Mutating a helical minibinder against Fusobacterium MinC

The target was the probable septum site-determining protein MinC from Fusobacterium, or possibly one domain of it: MKDVVTLKVKRDRLKIYLDPEADFFQIKQNLLDKITEVKNFVGKVKTAVEFAERNISDEEEDELLNLIRENSEMEITYVFSNGETDPKMKAVLNSLKGEGKVKFYKGILRSGSLLEYDGSIIIFGDVNPGGIVKAGDSVIVLGHLNGTVYAGTESGKDAFIGALYMNPIQIKIGEYIARNPNPQMENNKKSKKDSKFEIAYVNGENIFIENYNKDMLEVMLENDS

The starting binder had 89 residues and three helices: DDEEEIEEIVIEIVEDAIENAIELIEELGSGLSRRRIRSILRRAVLFALIEVALEELSEGRDEEVVEERLEELAEELEERADKLERKRR

Predicted complex (target, then binder):
């Protein structure tokens, strides 16, 4: 039996995928079946709804919405168009089109190598001693950072440097330099049980290195004052 | 099917991070420069990409696969922004 309707619960909406090739009668029957199956698990909720993959007319949309209303306790607060982005997300995405481009690099930056880009750089690999990274904005090393990073050559102190293993010879963010070229001790593996990912950022006139967490955005904003 | 589900989880992480950034900007209120607002939003996107990379790597996915996923996400976000900006003003 072919499924022509798929329901997926998202944080801000119930996404309902409709097969673009199926007969609309089949769509209605399958939606009814799916709604009936989940009504005992969903209960009374308020949600936005998005119909995806299939272009449907206003009349078809109304029919599907009525099926949902009549066969569940869901309260539909808003109906998104196919692929419509939340207005707040739209504003954020537009702000990224300018100078915030990201370059992805895979490999090991060895001694004598230079990687340079006017935006942000995400590195899948290591930066060995003698390797140098220069970025207009932020640098993220998904590996061992043992070399040198110059971040914020365009954005200044707002840039940051992240690494899975933060052990640089030197880092510079905007005009601020950290003088902490101490190599990590090989025989101290128990101390590596801490958080794996660290962020270096400017606070006042100094660079701080802290474990990454979801609240770092807020912490970094407070440091500007 | 698995690919679609993973892609939606990744998008949700990015959207959640950006929504938190917008809420923070609203809490800080008036007085923020446009440069500061753009910096906050840029950091939020980068943090979301970090979250995605860390989650994918922790599940044992190959670094090459994770790199391709992040490149696709970045392109998709730019494509969505282009579609939202009208062609003519």
């Amino acid at each position: 039996m072919k499924d022509v309707v798929t329901l997926k619960v998202k944080r801000d909406r119930l996404k309902i995928y409709l097969d673009p090739e199926a007969d609309f009668f089949q769509i209605k029957q399958n939606l009814l079946d799916k709604i009936t199956e989940v009504k005992n698990f969903v209960g009374k909720v308020k949600t936005a709804v998005e119909f995806a993959e299939r272009n449907i007319s206003d009349e078809e949309e109304d029919e599907l919405l009525n099926l949902i209303r009549e066969n569940s306790e869901m309260e539909i607060t808003y109906v998104f168009s196919n692929g419509e982005t939340d207005p707040k997300m739209k504003a954020v995405l537009n702000s990224l089109k300018g100078e915030g481009k990201v370059k992805f690099y895979k490999g090991i930056l060895r001694s004598g190598s230079l990687l340079e880009y006017d935006g942000s750089i995400i590195i899948f690999g290591d930066v060995n001693p003698g390797g140098i990274v220069k970025a207009g904005d932020s640098v993220i090393v998904l590996g061992h950072l043992n070399g040198t990073v110059y971040a914020g050559t365009e954005s200044g102190k707002d840039a940051f440097i992240g690494a899975l293993y933060m052990n640089p010879i030197q880092i510079k963010i905007g005009e601020y330099i950290a003088r902490n070229p101490n190599p990590q001790m090989e025989n101290n593996k128990k101390s590596k049980k801490d958080s794996k990912f660290e962020i270096a950022y400017v606070n006042g006139e100094n660079i701080f290195i802290e474990n990454y967490n979801k609240d770092m955005l807020e912490v970094m904003l407070e440091n500007d004052s | 099917d698995d690919e679609e589900e993973i892609e939606e989880i990744v998008i949700e992480i990015v959207e959640d991070a950006i929504e938190n950034a917008i809420e923070l900007i609203e809490e800080l209120g008036s007085g923020l420069s446009r440069r500061r607002i753009r910096s906050i939003l840029r950091r939020a996107v980068l943090f979301a990409l970090i979250e995605v990379a860390l989650e994918e790597l922790s599940e044992g996915r190959d670094e090459e696969v994770v790199e391709e996923r992040l490149e696709e996400l970045a392109e998709e976000l730019e494509e969505r922004a282009d579609k939202l900006e009208r062609k003519r003003r």

In the starting complex, binder helix 2 laid L46, F47 and I50 on a hydrophobic target surface that included I140, F160, F197 and L217, with acidic D137, D158 and D224 nearby. Helix 3 ran along target F104, F124, K106 and L93, while helix 1 reached target M89, V92 and L221. All structures and binding effects described here were computed, not measured. Each variant was built on the baseline, the best design up to that point, and compared with it.

The first variant was I22L+A74H. Binder I22 had touched target K88 and V92, and A74 had touched target F104. Predicted affinity rose, and both mutations were kept. In a shifted pose, L22 retained only K88, H74 met target V102, and binder R34 and R38 formed salt bridges with target E61 and D58. The benefit may have come from this repositioning.

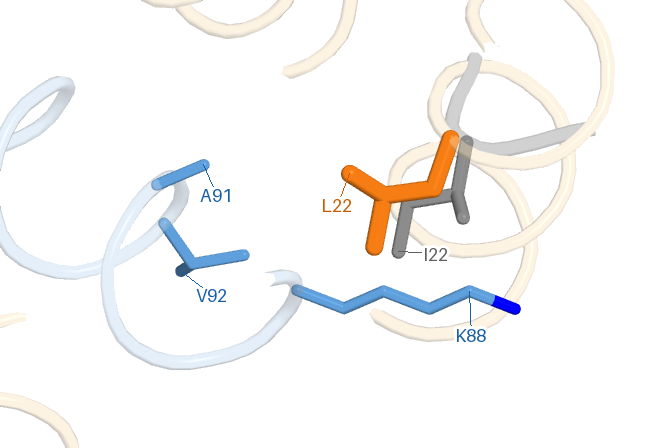
I22L beside target K88, A91 and V92, with the old side chain gray, the new one orange and target residues blue. Throughout, dashed lines are the polar contacts of just the one model drawn; the text follows the consensus of the predictions, so the two can differ.

S39R+L57I+E67F changed a serine hydrogen-bonded to target D158, a leucine grazing target F124 and L142, and a glutamate lying on target F104 and F124. The set was predicted to be neutral and was not kept. R39 paired with target D158 and D224, and F67 added target Y105 and K106. However, the pose moved and two other salt bridges broke, perhaps cancelling the gains.

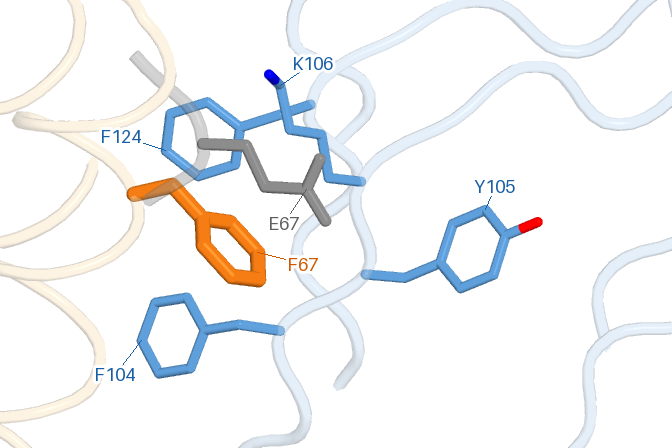
E67F with target F104, Y105, K106 and F124.

Next came I40M+L70W, where I40 had rested on target L217 and L221, and L70 on target F104. The calculation strongly disfavored the pair. No reliable complex emerged, so crowding by the bulky tryptophan or a poorer fit of methionine could only be guessed at.

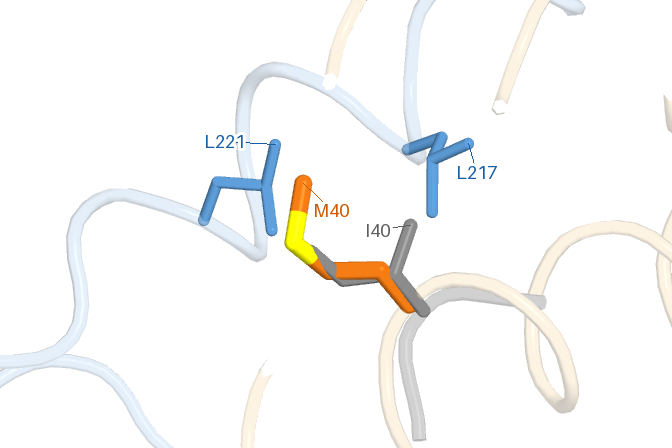
I40M, overlaid on the baseline pose, near target L217 and L221.

F47L+L57V shrank two binder side chains. F47 had contacted target F160, Y212, M216, L217 and M220, whereas L57 hardly reached the target. Predicted affinity stayed about level, and the baseline stood. L47 kept all those partners but M220, and V57 made no lasting contact. Leucine apparently supplied much of the hydrophobic surface that the ring had offered.

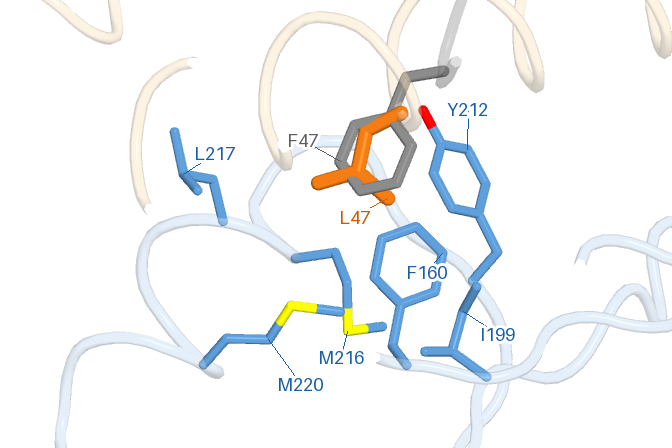
F47L among target F160, Y212, M216, L217 and M220.

In L46D+E67Y, the leucine had sat against target S120 and F160, and the glutamate against target F104 and F124. This variant was far less likely to bind, by the model, and could not be placed with confidence. Burying a charge beside F160 was the likelier cause, since an aromatic ring at binder position 67 had already been tolerated.

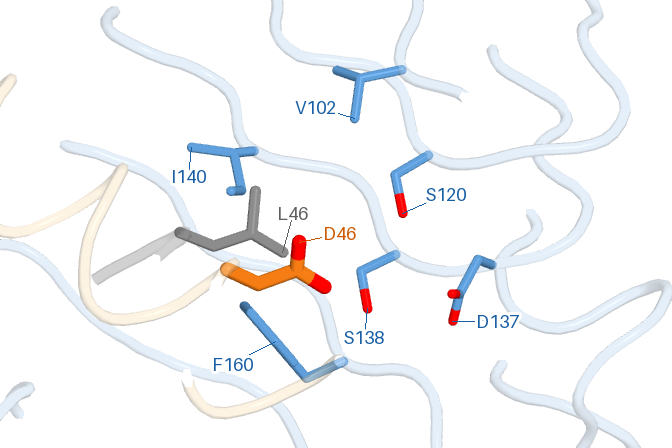
L46D with target S120, D137, I140 and F160.

R34H+R35E replaced two binder arginines that had formed salt bridges with target E61 and E59, respectively. The calculation had no real preference, so the baseline was retained. H34 touched target E61 and D62, while E35 had no stable partner. Those salt bridges seemed to contribute little, as is common for charge pairs exposed to water.

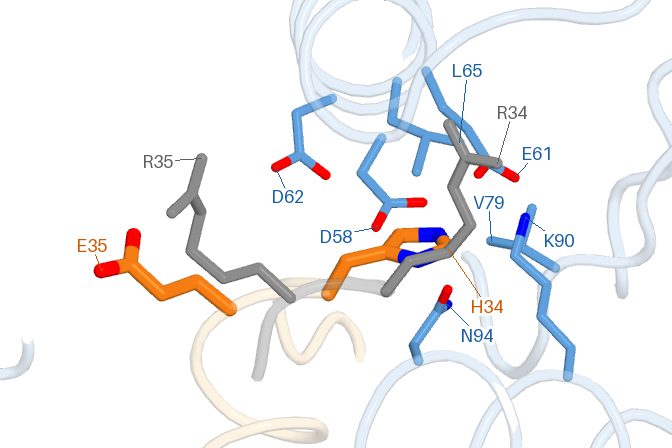
R34H+R35E near target D58, E61, D62 and V79.

R43S+L70S+L84I altered three separate sites. R43 had hydrogen-bonded to the backbone of target D158 and leaned on target F160, L217 and M220. L70 had touched target F104, and L84 target M89. The combination was predicted to be beneficial and became the baseline. S43 only brushed the old partners, S70 touched target F104 and F124, and I84 lost steady contact. Binder F47 gained target I199 and H74 gained target F104, suggesting that smaller side chains let their neighbors settle closer.

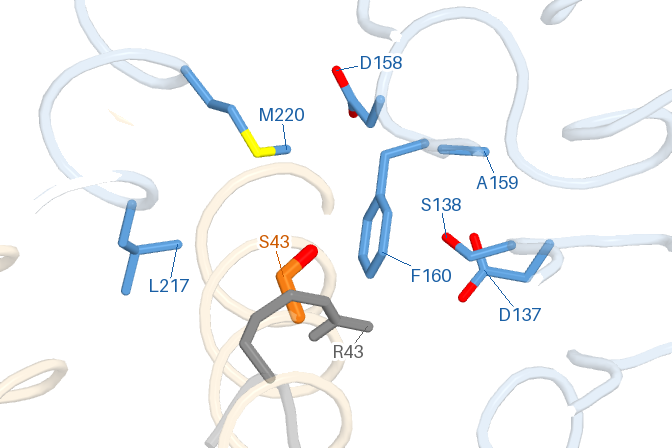
R43S with target D158, F160, L217 and M220.

N20F+L41F+A81I added hydrophobic bulk. N20 had lacked a steady partner, L41 had touched target A91, and A81 target L93. Predicted affinity fell sharply, and the model found no dependable binding pose. The larger side chains at 41 or 81 may not have fitted against that target helix.

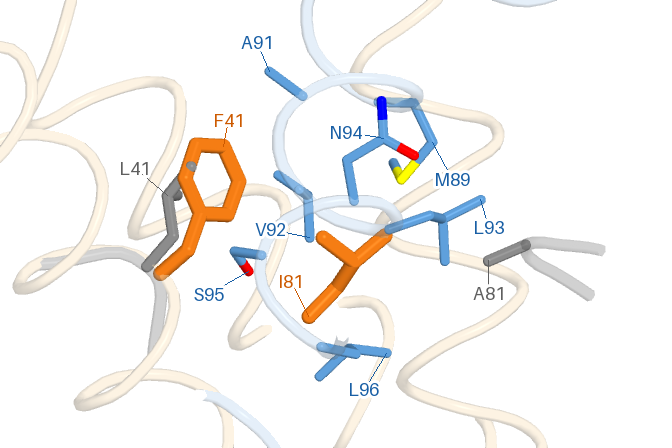
L41F and A81I, overlaid on the baseline pose, along target A91, V92, L93 and L96.

R36H+S43L replaced an arginine paired with target D158 and D224, and the serine lying lightly against target D158, F160, L217 and M220. It was predicted to be very harmful, with no trustworthy complex to inspect. Lost charge pairing and a branched side chain at 43 were both plausible causes.

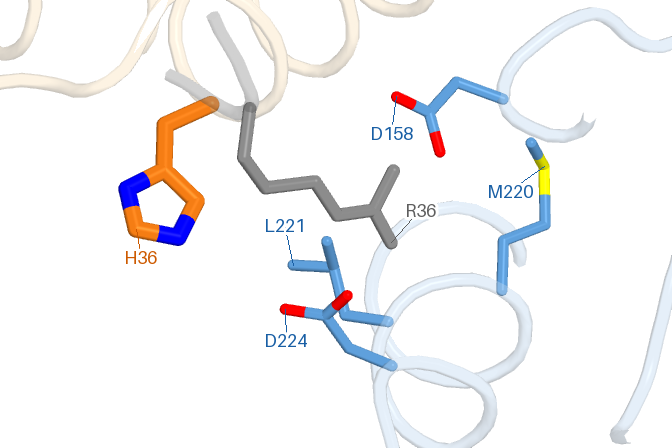
R36H, overlaid on the baseline pose, near target D158 and D224.

In E19L+E71K+A81K, E19 had no regular contact, E71 lay on target F104, and A81 on target L93. The variant was heavily disfavored by the calculation. Yet L19 reached target M89, K71 kept F104, and K81 touched target L93, L96 and K97, hydrogen-bonding to the L96 backbone. These contacts did not explain the loss.

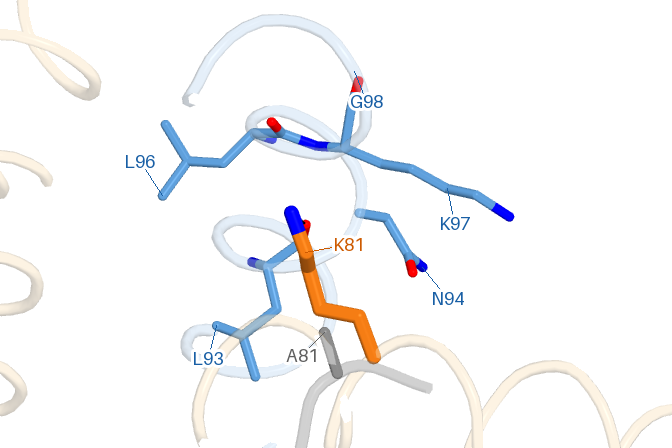
A81K beside target L93, L96 and K97.

E64D+E71Q changed two binder glutamates that had rested on target K106 and F104, respectively. The pair was predicted to be helpful and was carried forward. D64 formed a salt bridge with K106, and Q71 stayed on F104. The shorter acid may have met the lysine at a better angle, and a neutral amide may have suited the aromatic surface.

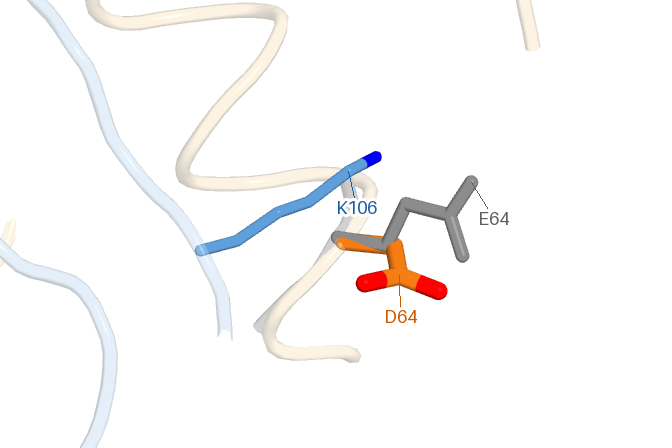
E64D beside target K106.

R34K+D64A+A81S+E85A followed. R34 had paired with target E61 and hydrogen-bonded to target S81, D64 had paired with target K106, and binder A81 and E85 had both touched target L93. Predicted affinity fell. The pose shifted, K34 merely grazed target V92, and the new serine scarcely reached L93, although A64 and A85 still touched their old partners. Losing two salt bridges along with some packing probably contributed.

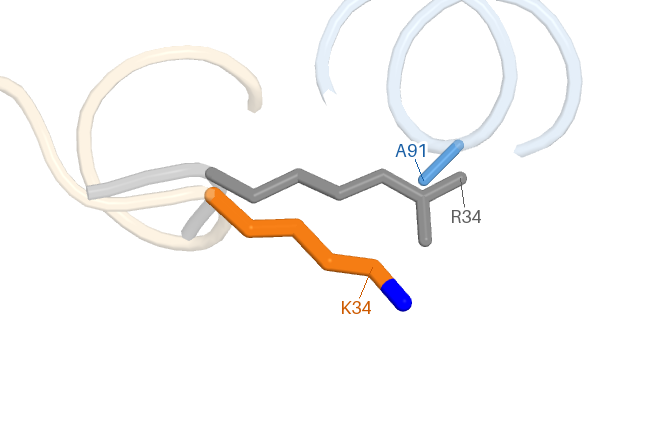
R34K near target A91.

E51D+E67F replaced one glutamate hydrogen-bonded to target Y212 and another lying across target F104, K106 and F124. The mutations were predicted to be harmless but offered no advantage, and were not kept. D51 preserved the hydrogen bond and F67 added target Y105. Either acid seemed able to serve Y212.

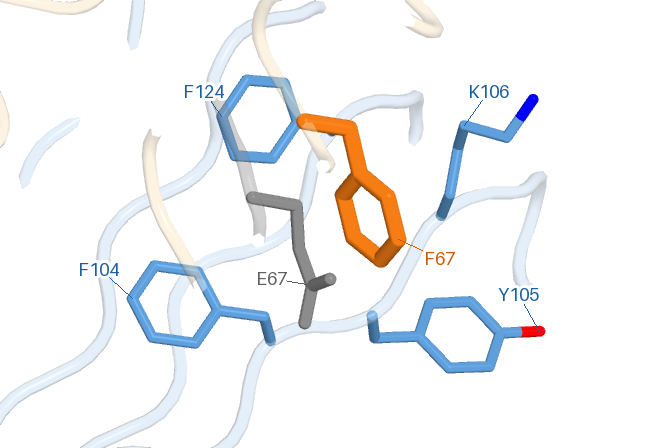
E67F against target F104, Y105, K106 and F124.

Before S30G+H74S+A81L+R88V, S30 had touched target E75 and I76, H74 target V102 and F104, and A81 target L93. R88 had sat near the like charge of target K90. The variant was much less likely to bind, by the model. G30 and V88 made no lasting contact, S74 only skimmed V102, and L81 moved to target L96. Binder L46, A53 and L54 each lost a contact too, suggesting a looser hydrophobic center.

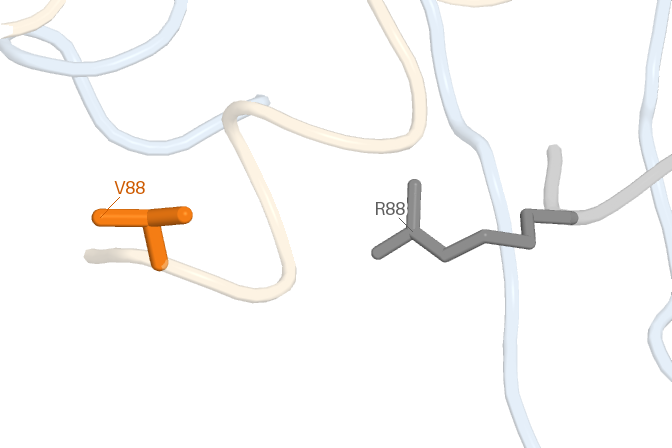
R88V, with no target residue close enough to be drawn.

S39R+E79R introduced arginines at a serine touching target D158 and a glutamate with no steady partner. It was predicted to be strongly deleterious. R39 paired with target D158 and D224, but binder R36 lost its bridge to D158, I40 lost target L217, and F47 lost target I199. R39 may have displaced its neighbors, though its earlier appearance in a neutral variant suggested that any cost depended on context.

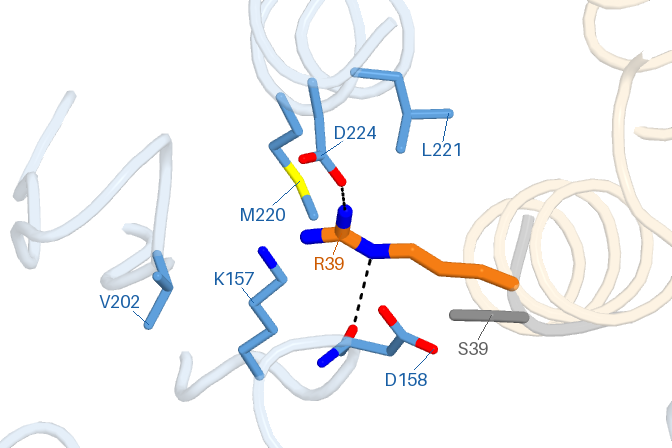
S39R with target D158, L221 and D224.

In R35M+R38F+L77V+R80K, only R38 had made a firm contact, a salt bridge with target D58. Predicted affinity dropped steeply. F38 lay on target S95, and the other three made no stable contact. The pose moved, separating binder R34 from target E61 and binder L41 from target A91, which may have mattered more than any single side chain.

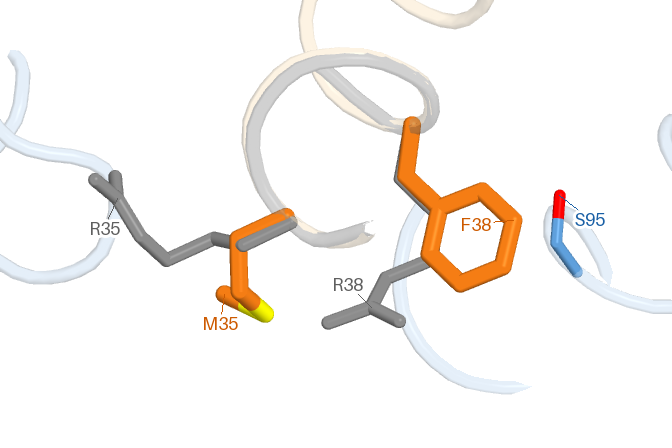
R38F and R35M with target S95.

V66I+S70L+R88V changed a valine on target F124, a serine on target F104 and F124, and the arginine near target K90. The calculation disfavored it. I66 kept F124, L70 touched only F104, and V88 had no steady partner. Binder A53 lost F124, and L54 lost target L142 and L164, so extra bulk on helix 3 may have lifted helix 2.

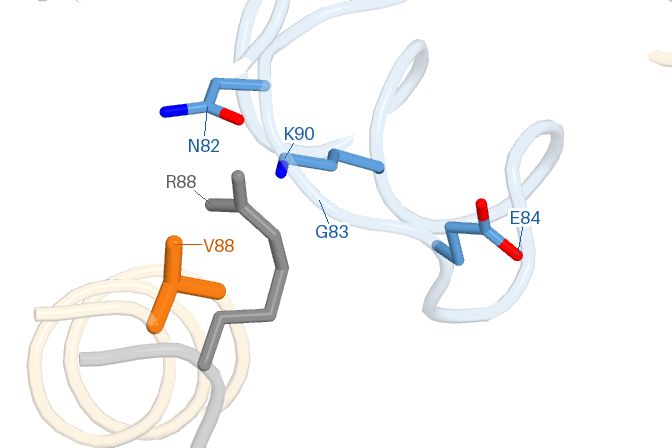
R88V near target N82, G83, E84 and K90.

In S30P+R38D+E67F+E79R, S30 had touched target E75 and I76, R38 had paired with target D58, and E67 had lain on target F104, K106 and F124. E79 had no regular contact. The variant was favored by the calculation and became the baseline. F67 added target Y105, D38 brushed target S95, and P30 and R79 had no steady partners. Aromatic packing may have helped, but E67F had also appeared in two neutral variants, so the contacts left the source of the gain unclear.

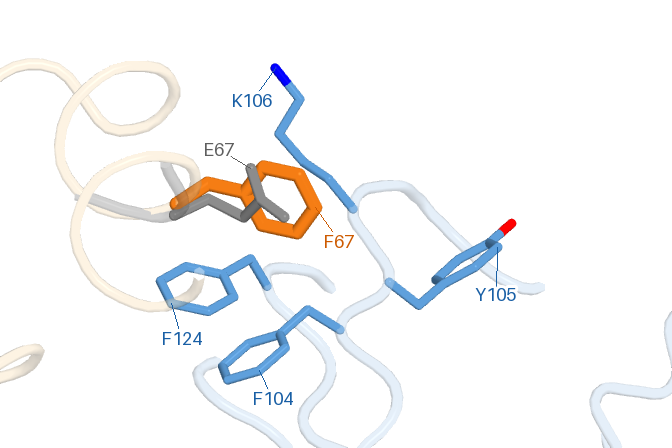
E67F beside target F104, Y105, K106 and F124.

That variant was the best overall, with predicted affinity far above that of the starting binder. It carried I22L+S30P+R38D+R43S+E64D+E67F+L70S+E71Q+A74H+E79R+L84I, giving this sequence: DDEEEIEEIVIEIVEDAIENALELIEELGPGLSRRRIDSILRSAVLFALIEVALEELSEGRDEDVVFERSQELHEELERRADKIERKRR

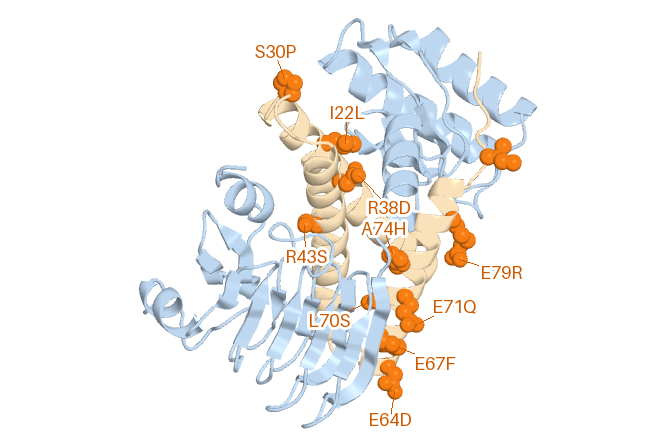
The whole final complex, with the target pale blue, the binder pale orange and side chains that differ from the start as orange spheres.

The predictions favored a binder with a hydrophobic face on helix 2, where I40, L46, F47, I50 and L54 covered the target surface around I140, F160, F197 and L217. Leucine was tolerated at 47. Helix 1 added nonpolar contacts through I18, L22, L24 and L28. Around this center, binder R42 paired with target E99 and D137, an acid at 51 hydrogen-bonded to target Y212, and D64 paired with target K106. Over target F104 and F124, the preferred combination was a small serine at 70 surrounded by F67, Q71 and H74.

The predictions argued against a charge at binder position 46, leucine at 43, and added bulk at 70. Every variant that replaced binder A81 was also disfavored. Because mutations always came in groups, these remained inferences about individual positions. Extra contacts alone did not reliably raise predicted affinity, and several disfavored variants shared a loss of hydrophobic packing along helix 2.